Tuning a minibinder against a flavin-nucleotide-binding protein

The target is a flavin-nucleotide-binding protein from Micrococcaceae, or possibly one domain of it: MSAQPEHGTVQNLSQHDCWEAMRAADVGRLGVIIDGHPEIFPVNFVVDHGTVVFRSAEGSKVDGALSGQPLAFEADGVDDGRAWSVLVKGYAEWPHDVDDAISVVALPLFPWQAGEKNRFVRVVPTEITGRRFPVQTR

The starting binder has 63 residues and three helices: LNVTEREYVEEFAEEYQERRGDSSPATLAEGRRIARTVWRSLPDSSLASFYAEIREDKARRAQ

The two are predicted to dock like this:
């Protein structure tokens, strides 16, 4: 039986549907440990080939903390009366070569200010999970 | 990195043509547009790394 209950039951999203849902969002939340404490930062992002890509200001506290630690990335939204949320667990990577550079600068991720230099950061997933459920009105 | 933006852009755009297998003026112009975005947007450490790769590829082709 492939039918899902619709009576407020949470639906687990497939990996494919997780990424599809995330493509509709523009802002997510990055979870990172800084000085031993979990912190959450909103970031503008895009989905690119099964990764999350965002800009990070070189030299910022967040940027300096990205290397070598597991990261969390969360996005959520509402679509056609149903709320969804997706959690990506993974690690940061940066563009490694000319092909990567060509690819990332083509993404619709614009600097906050003209002339600002940012690193492009990929969250490369080790796990992606997601849920969808009816919006409660009661 | 010890090159000007103009020097970087031209080297990058030539490399872009090589990777596309297309030496047309349109592809060169697209390569320049991309290169300017790379120069303007990415940090110097990244620019240096990509430039070294371009130089290595160019040297390899000259052999």
């Amino acid at each position: 039986m492939s039918a899902q209950p619709e009576h407020g039951t949470v639906q687990n999203l497939s990996q494919h549907d997780c990424w599809e849902a995330m493509r509709a969002a523009d802002v997510g939340r990055l979870g990172v440990i800084i000085d031993g404490h979990p912190e959450i930062f909103p970031v503008n992002f895009v989905v690119d080939h099964g990764t999350v890509v965002f800009r990070s200001a070189e030299g910022s506290k967040v940027d300096g903390a990205l290397s070598g630690q597991p990261l969390a990335f969360e996005a959520d939204g509402v679509d056609d009366g149903r709320a969804w949320s997706v959690l990506v667990k993974g690690y940061a990577e940066w563009p490694h070569d000319v092909d990567d550079a060509i690819s990332v600068v083509a993404l619709p991720l614009f600097p906050w200010q003209a002339g600002e230099k940012n690193r492009f950061v990929r969250v490369v997933p080790t796990e992606i999970t997601g849920r969808r459920f009816p919006v409660q009105t009661r | 990195l010890n090159v000007t933006e103009r020097e970087y852009v031209e080297e990058f755009a030539e490399e872009y043509q090589e990777r596309r297998g297309d030496s047309s003026p349109a592809t060169l112009a697209e390569g320049r547009r991309i290169a300017r975005t790379v120069w303007r947007s990415l940090p110097d450490s990244s620019l240096a790394s990509f430039y070294a790769e371009i130089r290595e590829d160019k040297a390899r082709r000259a052999q």

The site centres on a target helix bearing the hydrophobic Val98, Ala101, Ile102 and Val105 and the acidic Asp99. Beside it lie a target loop, Trp94 to Asp97, and a strand, Asn118 to Phe120. All structures and outcomes here are computed predictions, not measurements. Each candidate makes its swaps in the best design so far, initially the starting binder.

Q: Binder Ser45 grazes target Glu58, while binder Glu53 lies against target Asp97 and Val98 and hydrogen-bonds to the latter's backbone. Do S45Q and E53D reduce predicted affinity?

A: Yes, sharply. No reliable bound arrangement emerges. Aspartate keeps the charge but is a carbon shorter, so it may not reach the backbone, though either swap could be responsible.

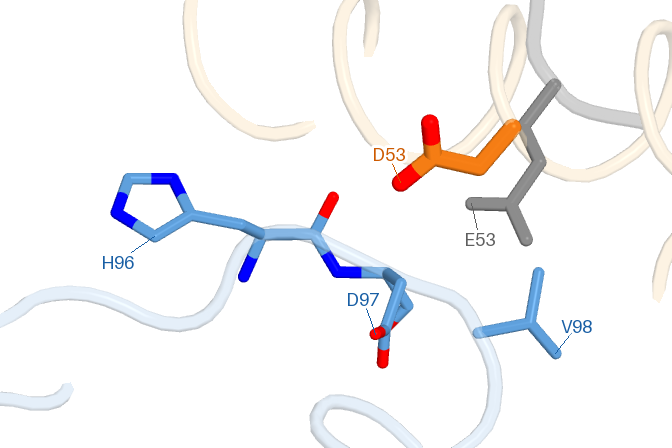
E53D is shown with the old side chain gray, the new one orange, and target His96, Asp97 and Val98 blue. Throughout, dashed lines are the polar contacts of just the one model drawn; a bond that most other predictions lack is treated as absent in the text.

Q: Binder Arg19 touches target Val98 and forms a salt bridge with Asp99, and binder Pro43 meets target Glu58 and Arg119. Are R19H and P43Y bad news for binding?

A: Yes, the prediction is very bad news, and the binder cannot be placed with confidence. Histidine, shorter and mostly neutral, is probably a poor partner for aspartate, and losing proline may loosen the binder's loop.

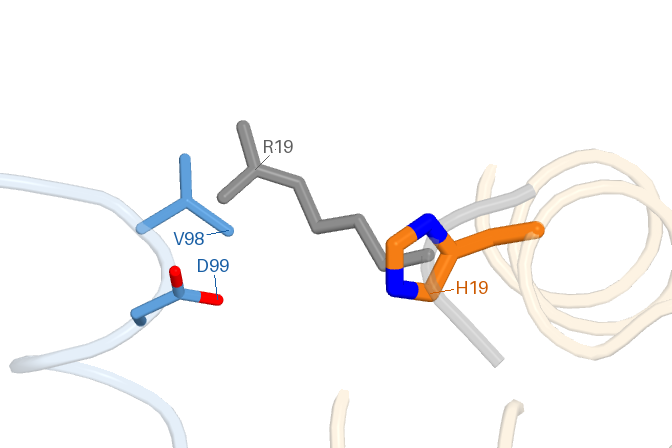
R19H is overlaid on the earlier pose, beside target Val98 and Asp99.

Q: Binder Ser41 brushes target Arg55 and Asn118, and binder Pro43 rests on target Glu58 and Arg119. How would binding shift with S41I and P43N?

A: It is predicted to weaken greatly, with no dependable complex. Branched isoleucine may fit badly at the end of the second helix, or the following loop may miss proline's rigidity.

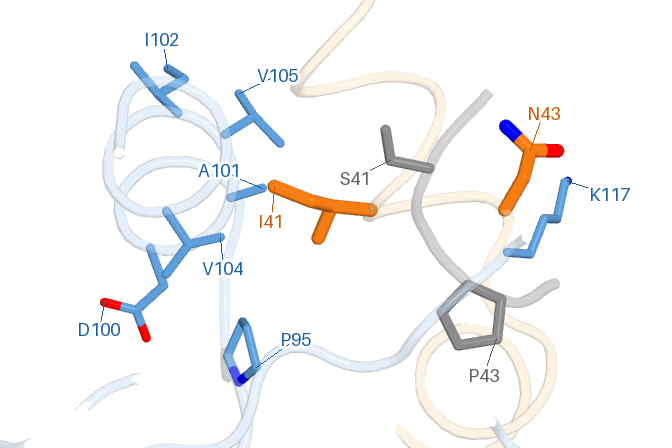
S41I and P43N are overlaid on the earlier pose, with target residues including Pro95, Ala101 and Val105.

Q: Binder Asp44 just reaches target Lys117, and binder Phe50 covers target Pro95, His96, Asp97 and Ala101. Should I expect D44E and F50I to leave binding intact, or change it?

A: Expect a large change for the better. This becomes the best design so far, and both swaps carry forward. Binder Glu44 has no lasting contact, while Ile50 meets target His96, Asp97, Val98 and Ala101. Binder Ser41 gains a backbone-to-backbone hydrogen bond with target Phe120, binder Pro43 reaches target Trp94, and binder Ser46 bonds to the backbone of target Pro95. The smaller isoleucine may let the binder settle closer, although neither swap is tested alone.

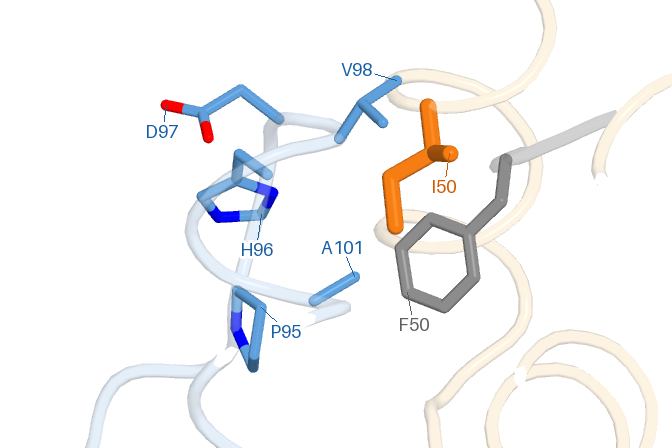
F50I is shown with target Pro95, His96, Asp97, Val98 and Ala101.

Q: Binder Arg19 pairs with target Asp99, and binder Ser41 now hydrogen-bonds to target Arg55 and Phe120. Do R19K and S41P lower predicted affinity?

A: Yes, by a lot, and no convincing placement remains. Proline lacks a backbone NH and restricts backbone shape, which could spoil the pairing with the target strand. Lysine keeps the charge but may lack arginine's reach.

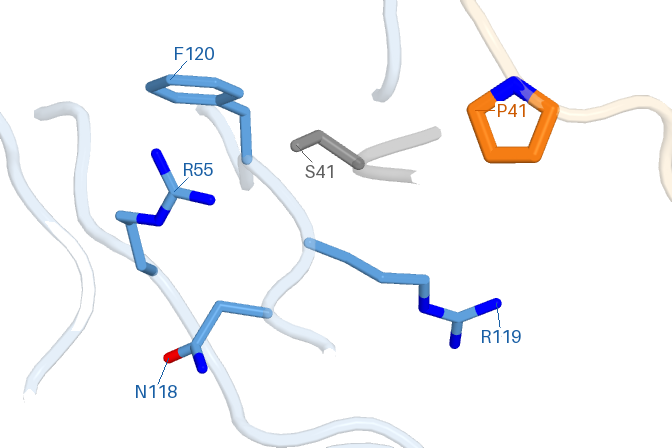
S41P is overlaid on the earlier pose, with target Arg55 and Asn118 to Phe120.

Q: Binder Phe12 rests on target Val98 and Ile102, while binder Arg40 has no regular partner on the target. Are F12Q and R40K bad news?

A: Yes, predicted binding is much poorer, and the binder's position becomes uncertain. The likelier cause is polar glutamine replacing a ring that covers hydrophobic side chains.

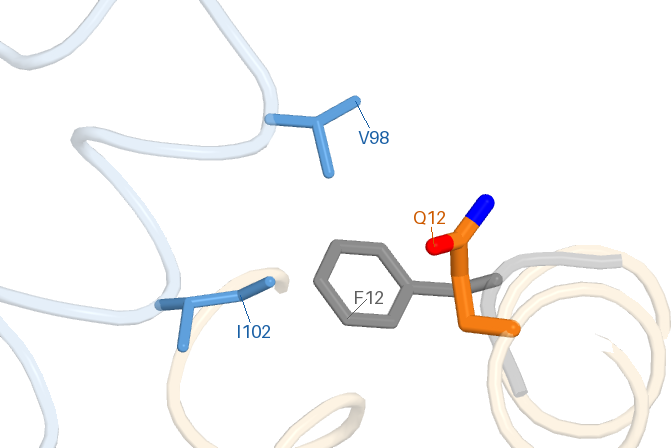
F12Q is overlaid on the earlier pose, beside target Val98 and Ile102.

Q: Binder Ile50 contacts target His96 to Val98 and Ala101. Binder Glu53 bonds to the backbone of target Val98 but sits near the similarly charged Asp97. How would binding shift with I50F and E53Y?

A: It is predicted to fall steeply, leaving no trustworthy complex. Restoring phenylalanine may undo the closer fit, and tyrosine, despite removing the charge repulsion, probably cannot reproduce glutamate's hydrogen bond.

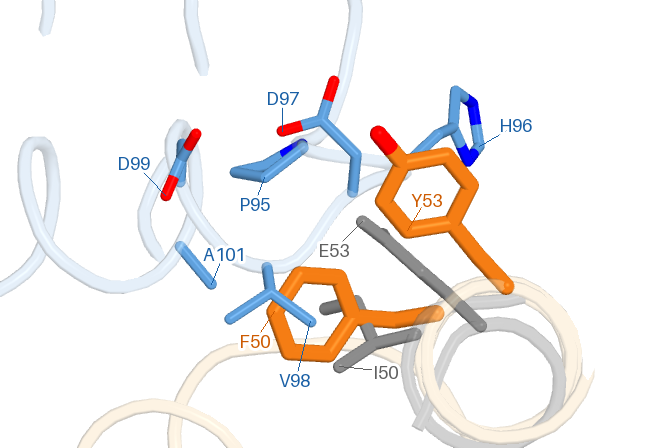
I50F and E53Y are overlaid on the earlier pose, with target Pro95 to Asp99 and Ala101.

Q: Binder Tyr16 leans on target Ile102, and binder Ser49 touches target His96 and bonds to its backbone. Should I expect Y16L and S49L to preserve binding or alter it?

A: Expect it to stay about the same, and the swaps are not kept. Binder Leu16 only skims target Ile102, and binder Leu49 touches target His96 without the hydrogen bond. That bond and the tyrosine ring seem dispensable, unless the swaps offset each other.

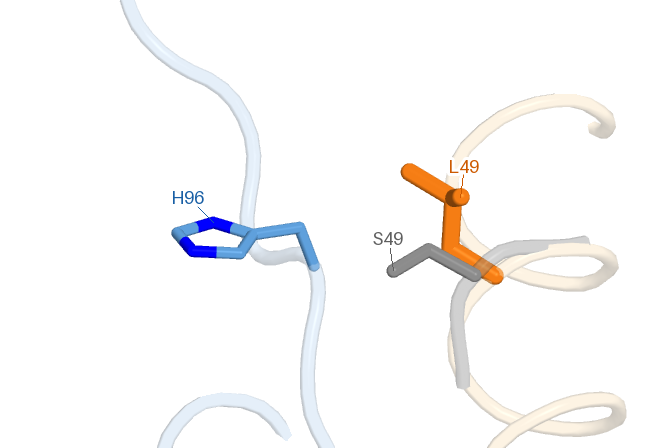
S49L is shown with target His96.

Q: Binder Thr37 sits against target Val105, and binder Ser46 bonds to the backbone of target Pro95. Do T37S and S46R reduce modelled affinity?

A: Yes, greatly. Binder Ser37 hardly reaches target Val105, binder Arg46 trades the hydrogen bond for contact with target Trp94, and binder Ser49 leaves target His96. Threonine's methyl group is probably missed, and bulky arginine may push the third helix off the target loop.

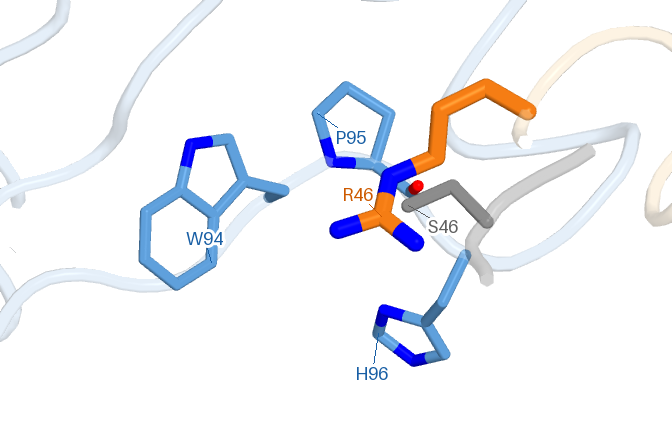
S46R is shown with target Trp94, Pro95 and His96.

Q: Binder Ser46 bonds to target Pro95, and binder Ile50 sits by target His96 to Val98 and Ala101. Are S46V and I50F bad news?

A: Yes, very bad news in the prediction. Binder Val46 touches target Trp94 and binder Phe50 adds target Pro95, but the hydrogen bonds to target Pro95, His96 and Phe120 vanish, and binder Val38 loses target Ala101. Extra bulk here seems to hold the surfaces apart.

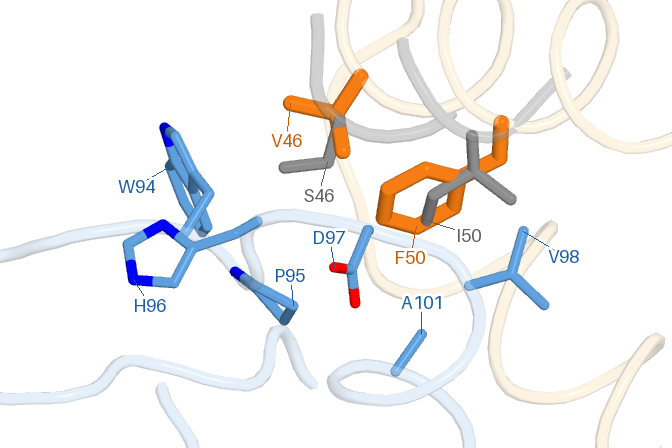
S46V and I50F are shown with target Trp94 to Val98 and Ala101.

Q: Binder Arg19 and Glu53 both touch target Val98, the first pairing with target Asp99 and the second bonding to the target backbone. How would binding respond to R19Q and E53F?

A: It is expected to weaken severely. Binder Gln19 only grazes target Val98 and Asp99, and binder Phe53 lies on target Asp97. The binder shifts, its Ser41 leaving target Phe120 and its Leu42 leaving target Pro95. The lost polar links may help set its overall orientation.

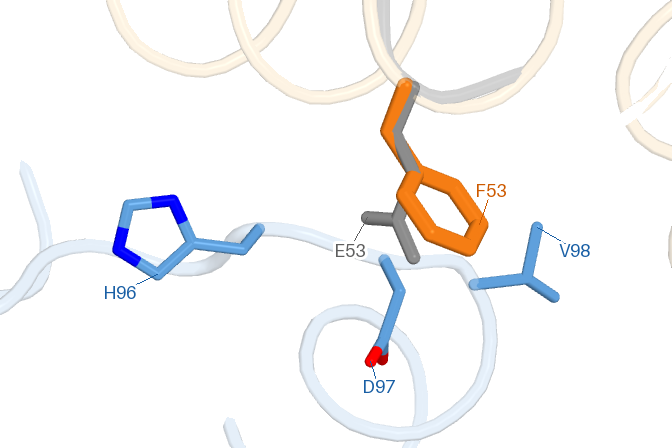
E53F is shown with target His96, Asp97 and Val98, the old binder overlaid on the new pose.

Q: Binder Ser45 now has no stable contact, while binder Glu53 bonds to target Val98 near Asp97. Should I expect S45Q and E53L to leave binding intact, or change it?

A: Expect a change for the worse, though milder than the earlier losses. Binder Gln45 finds no steady partner, and Leu53 touches only target Asp97. The hold on target Val98 appears to be worth more than relief from charge repulsion.

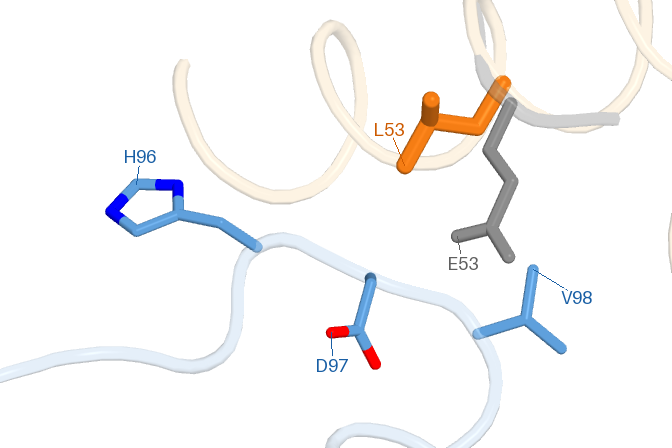
E53L is shown with target His96, Asp97 and Val98.

Q: Binder Ile34 meets target Ile102, and binder Ser46 bonds to target Pro95. Do I34M and S46I lower computed affinity?

A: Yes, steeply. Binder Met34 reaches both target Ile102 and Val105, but binder Ile46 merely brushes target Pro95. Binder Phe12, Val38 and Ser49 stop resting on target Val98, Ala101 and His96, respectively. A bulky group with no hydroxyl at position 46 again seems to unseat the binder, though methionine may contribute.

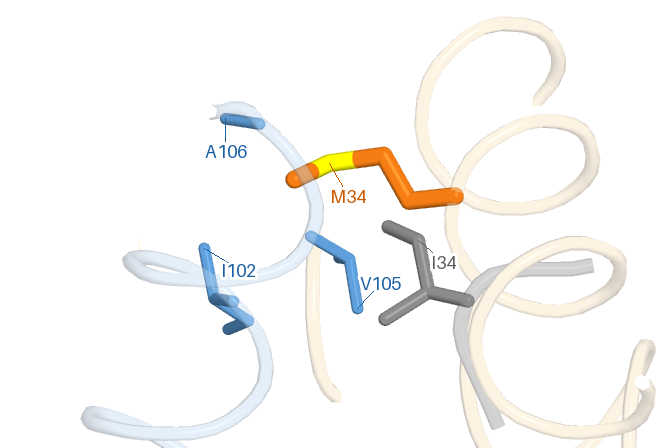
I34M is shown with target Ile102, Val105 and Ala106.

Q: Binder Arg19 bridges to target Asp99, and binder Val38 nestles against target Ala101 and Val105. Are R19Y and V38D bad news?

A: Yes, modelled binding is far weaker. Binder Tyr19 lies on target Asp99, Ile102 and Ser103, while binder Asp38 keeps only target Val105. The binder slides, its Phe12 and Ile34 gaining target Val105 while losing target Val98 and Ile102, respectively. Placing a charge on a hydrophobic patch is probably costly, as is losing the salt bridge.

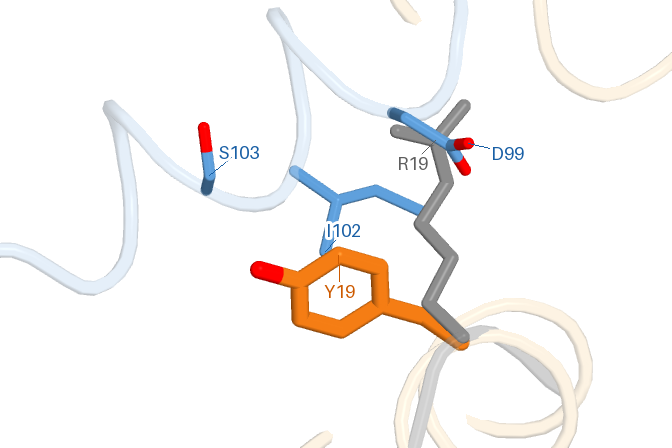
R19Y is shown with target Asp99, Ile102 and Ser103, the old binder overlaid on the new pose.

Q: Binder Tyr16 touches target Ile102, and binder Ser46 bonds to target Pro95. How would binding shift with Y16F and S46V?

A: It is predicted to drop a long way. Binder Phe16 keeps its contact, but Val46 only skims target Trp94 and Pro95. Binder Ser41 loses its bond to target Phe120, and binder Ser49 no longer rests on target His96. Suspicion falls on valine, which has no hydroxyl to offer the loop.

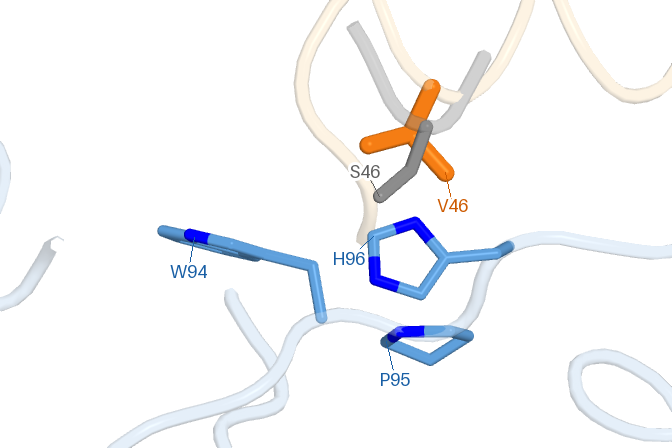
S46V is shown with target Trp94, Pro95 and His96.

Q: Binder Phe12 spans target Val98 and Ile102, and binder Glu53 bonds to the backbone of target Val98. Should I expect F12L and E53V to preserve binding or alter it?

A: Expect a large change for the worse. Both new residues touch only target Val98, and the hydrogen bonds from binder positions 53 and 49 disappear. Leucine seems too small to span the patch, and valine's side chain cannot hydrogen-bond.

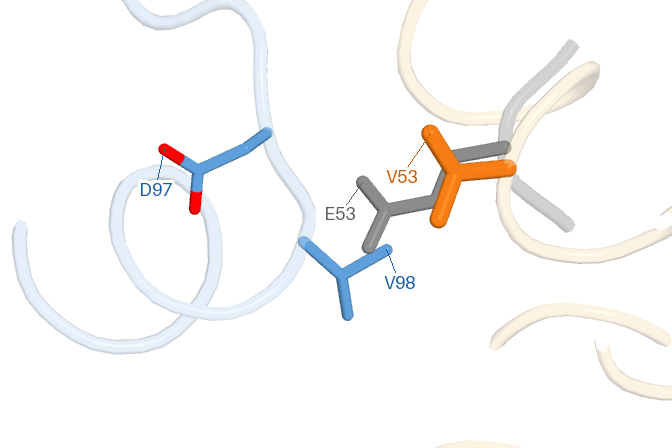
E53V is shown with target Asp97 and Val98.

Q: Binder Leu42 rests on target Pro95, and binder Ile54 on target Val98. Do L42I and I54G reduce predicted affinity?

A: Yes, heavily, and no clear bound position is found. Glycine removes a hydrophobic side chain and may destabilize the third helix, while isoleucine's branching may not suit the binder's loop.

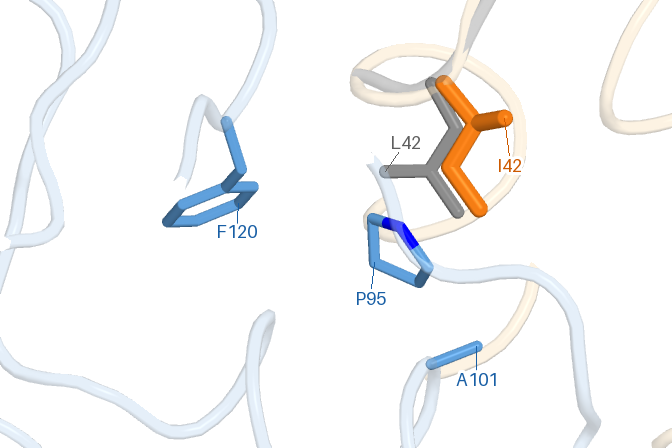
L42I is overlaid on the earlier pose, with target Pro95, Ala101 and Phe120.

Q: Binder Ser41 hydrogen-bonds to target Arg55 and lies against target Phe120, pairing with its backbone. Binder Ala48 makes no persistent contact. Are S41G and A48S bad news?

A: No, they are good news: predicted binding improves, and both are kept. Binder Gly41 retains only the backbone bond, Ser48 has no steady partner, and binder Thr37 and Leu42 now reach target Phe120. Removing the serine side chain may let these neighbours close around the ring, though an indirect effect of Ser48 is possible.

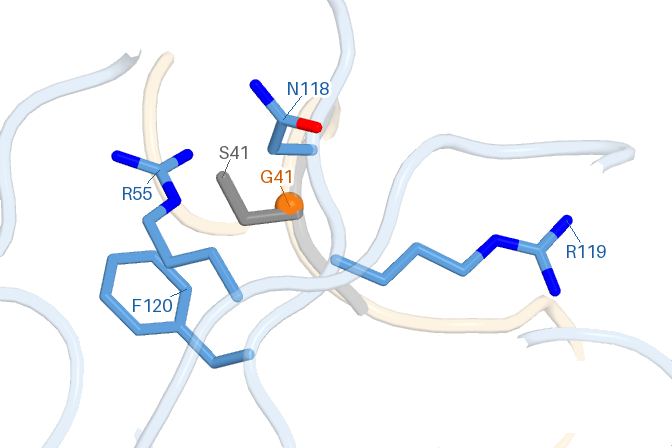
S41G is shown with target Arg55 and Asn118 to Phe120.

The best design overall carries S41G, D44E, A48S and F50I, and is predicted to bind far better than the start, with a confidently modelled interface: LNVTEREYVEEFAEEYQERRGDSSPATLAEGRRIARTVWRGLPESSLSSIYAEIREDKARRAQ

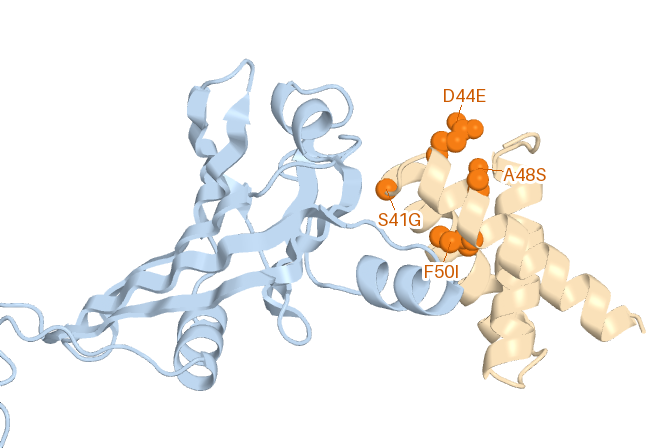
The whole final complex is shown with the target pale blue, the binder pale orange, and side chains that differ from the start as orange spheres.

Because the swaps come in pairs, the preferences of single positions are inferences. The predictions favor hydrophobic cover for target Val98, Ala101, Ile102 and Val105, supplied by binder Phe12, Ile34, Thr37, Val38, Ile50 and Ile54, with isoleucine preferred to phenylalanine at 50. Binder Leu42 and Pro43 extend that cover to target Pro95, Phe120 and Trp94, while binder positions 16 and 49 appear to tolerate leucine.

Around this patch, the predictions favor binder Arg19 for the salt bridge to target Asp99, binder Ser46 and Glu53 for hydrogen bonds to the backbone of target Pro95 and Val98, and a tiny residue at binder position 41 whose backbone pairs with target Phe120. They disfavor bulk at binder positions 41, 46 and 50, proline at 41, polar or charged groups at 12 and 38, stripping the side chain from 54, and trading the polar links at 19, 46 and 53 for hydrophobic contact.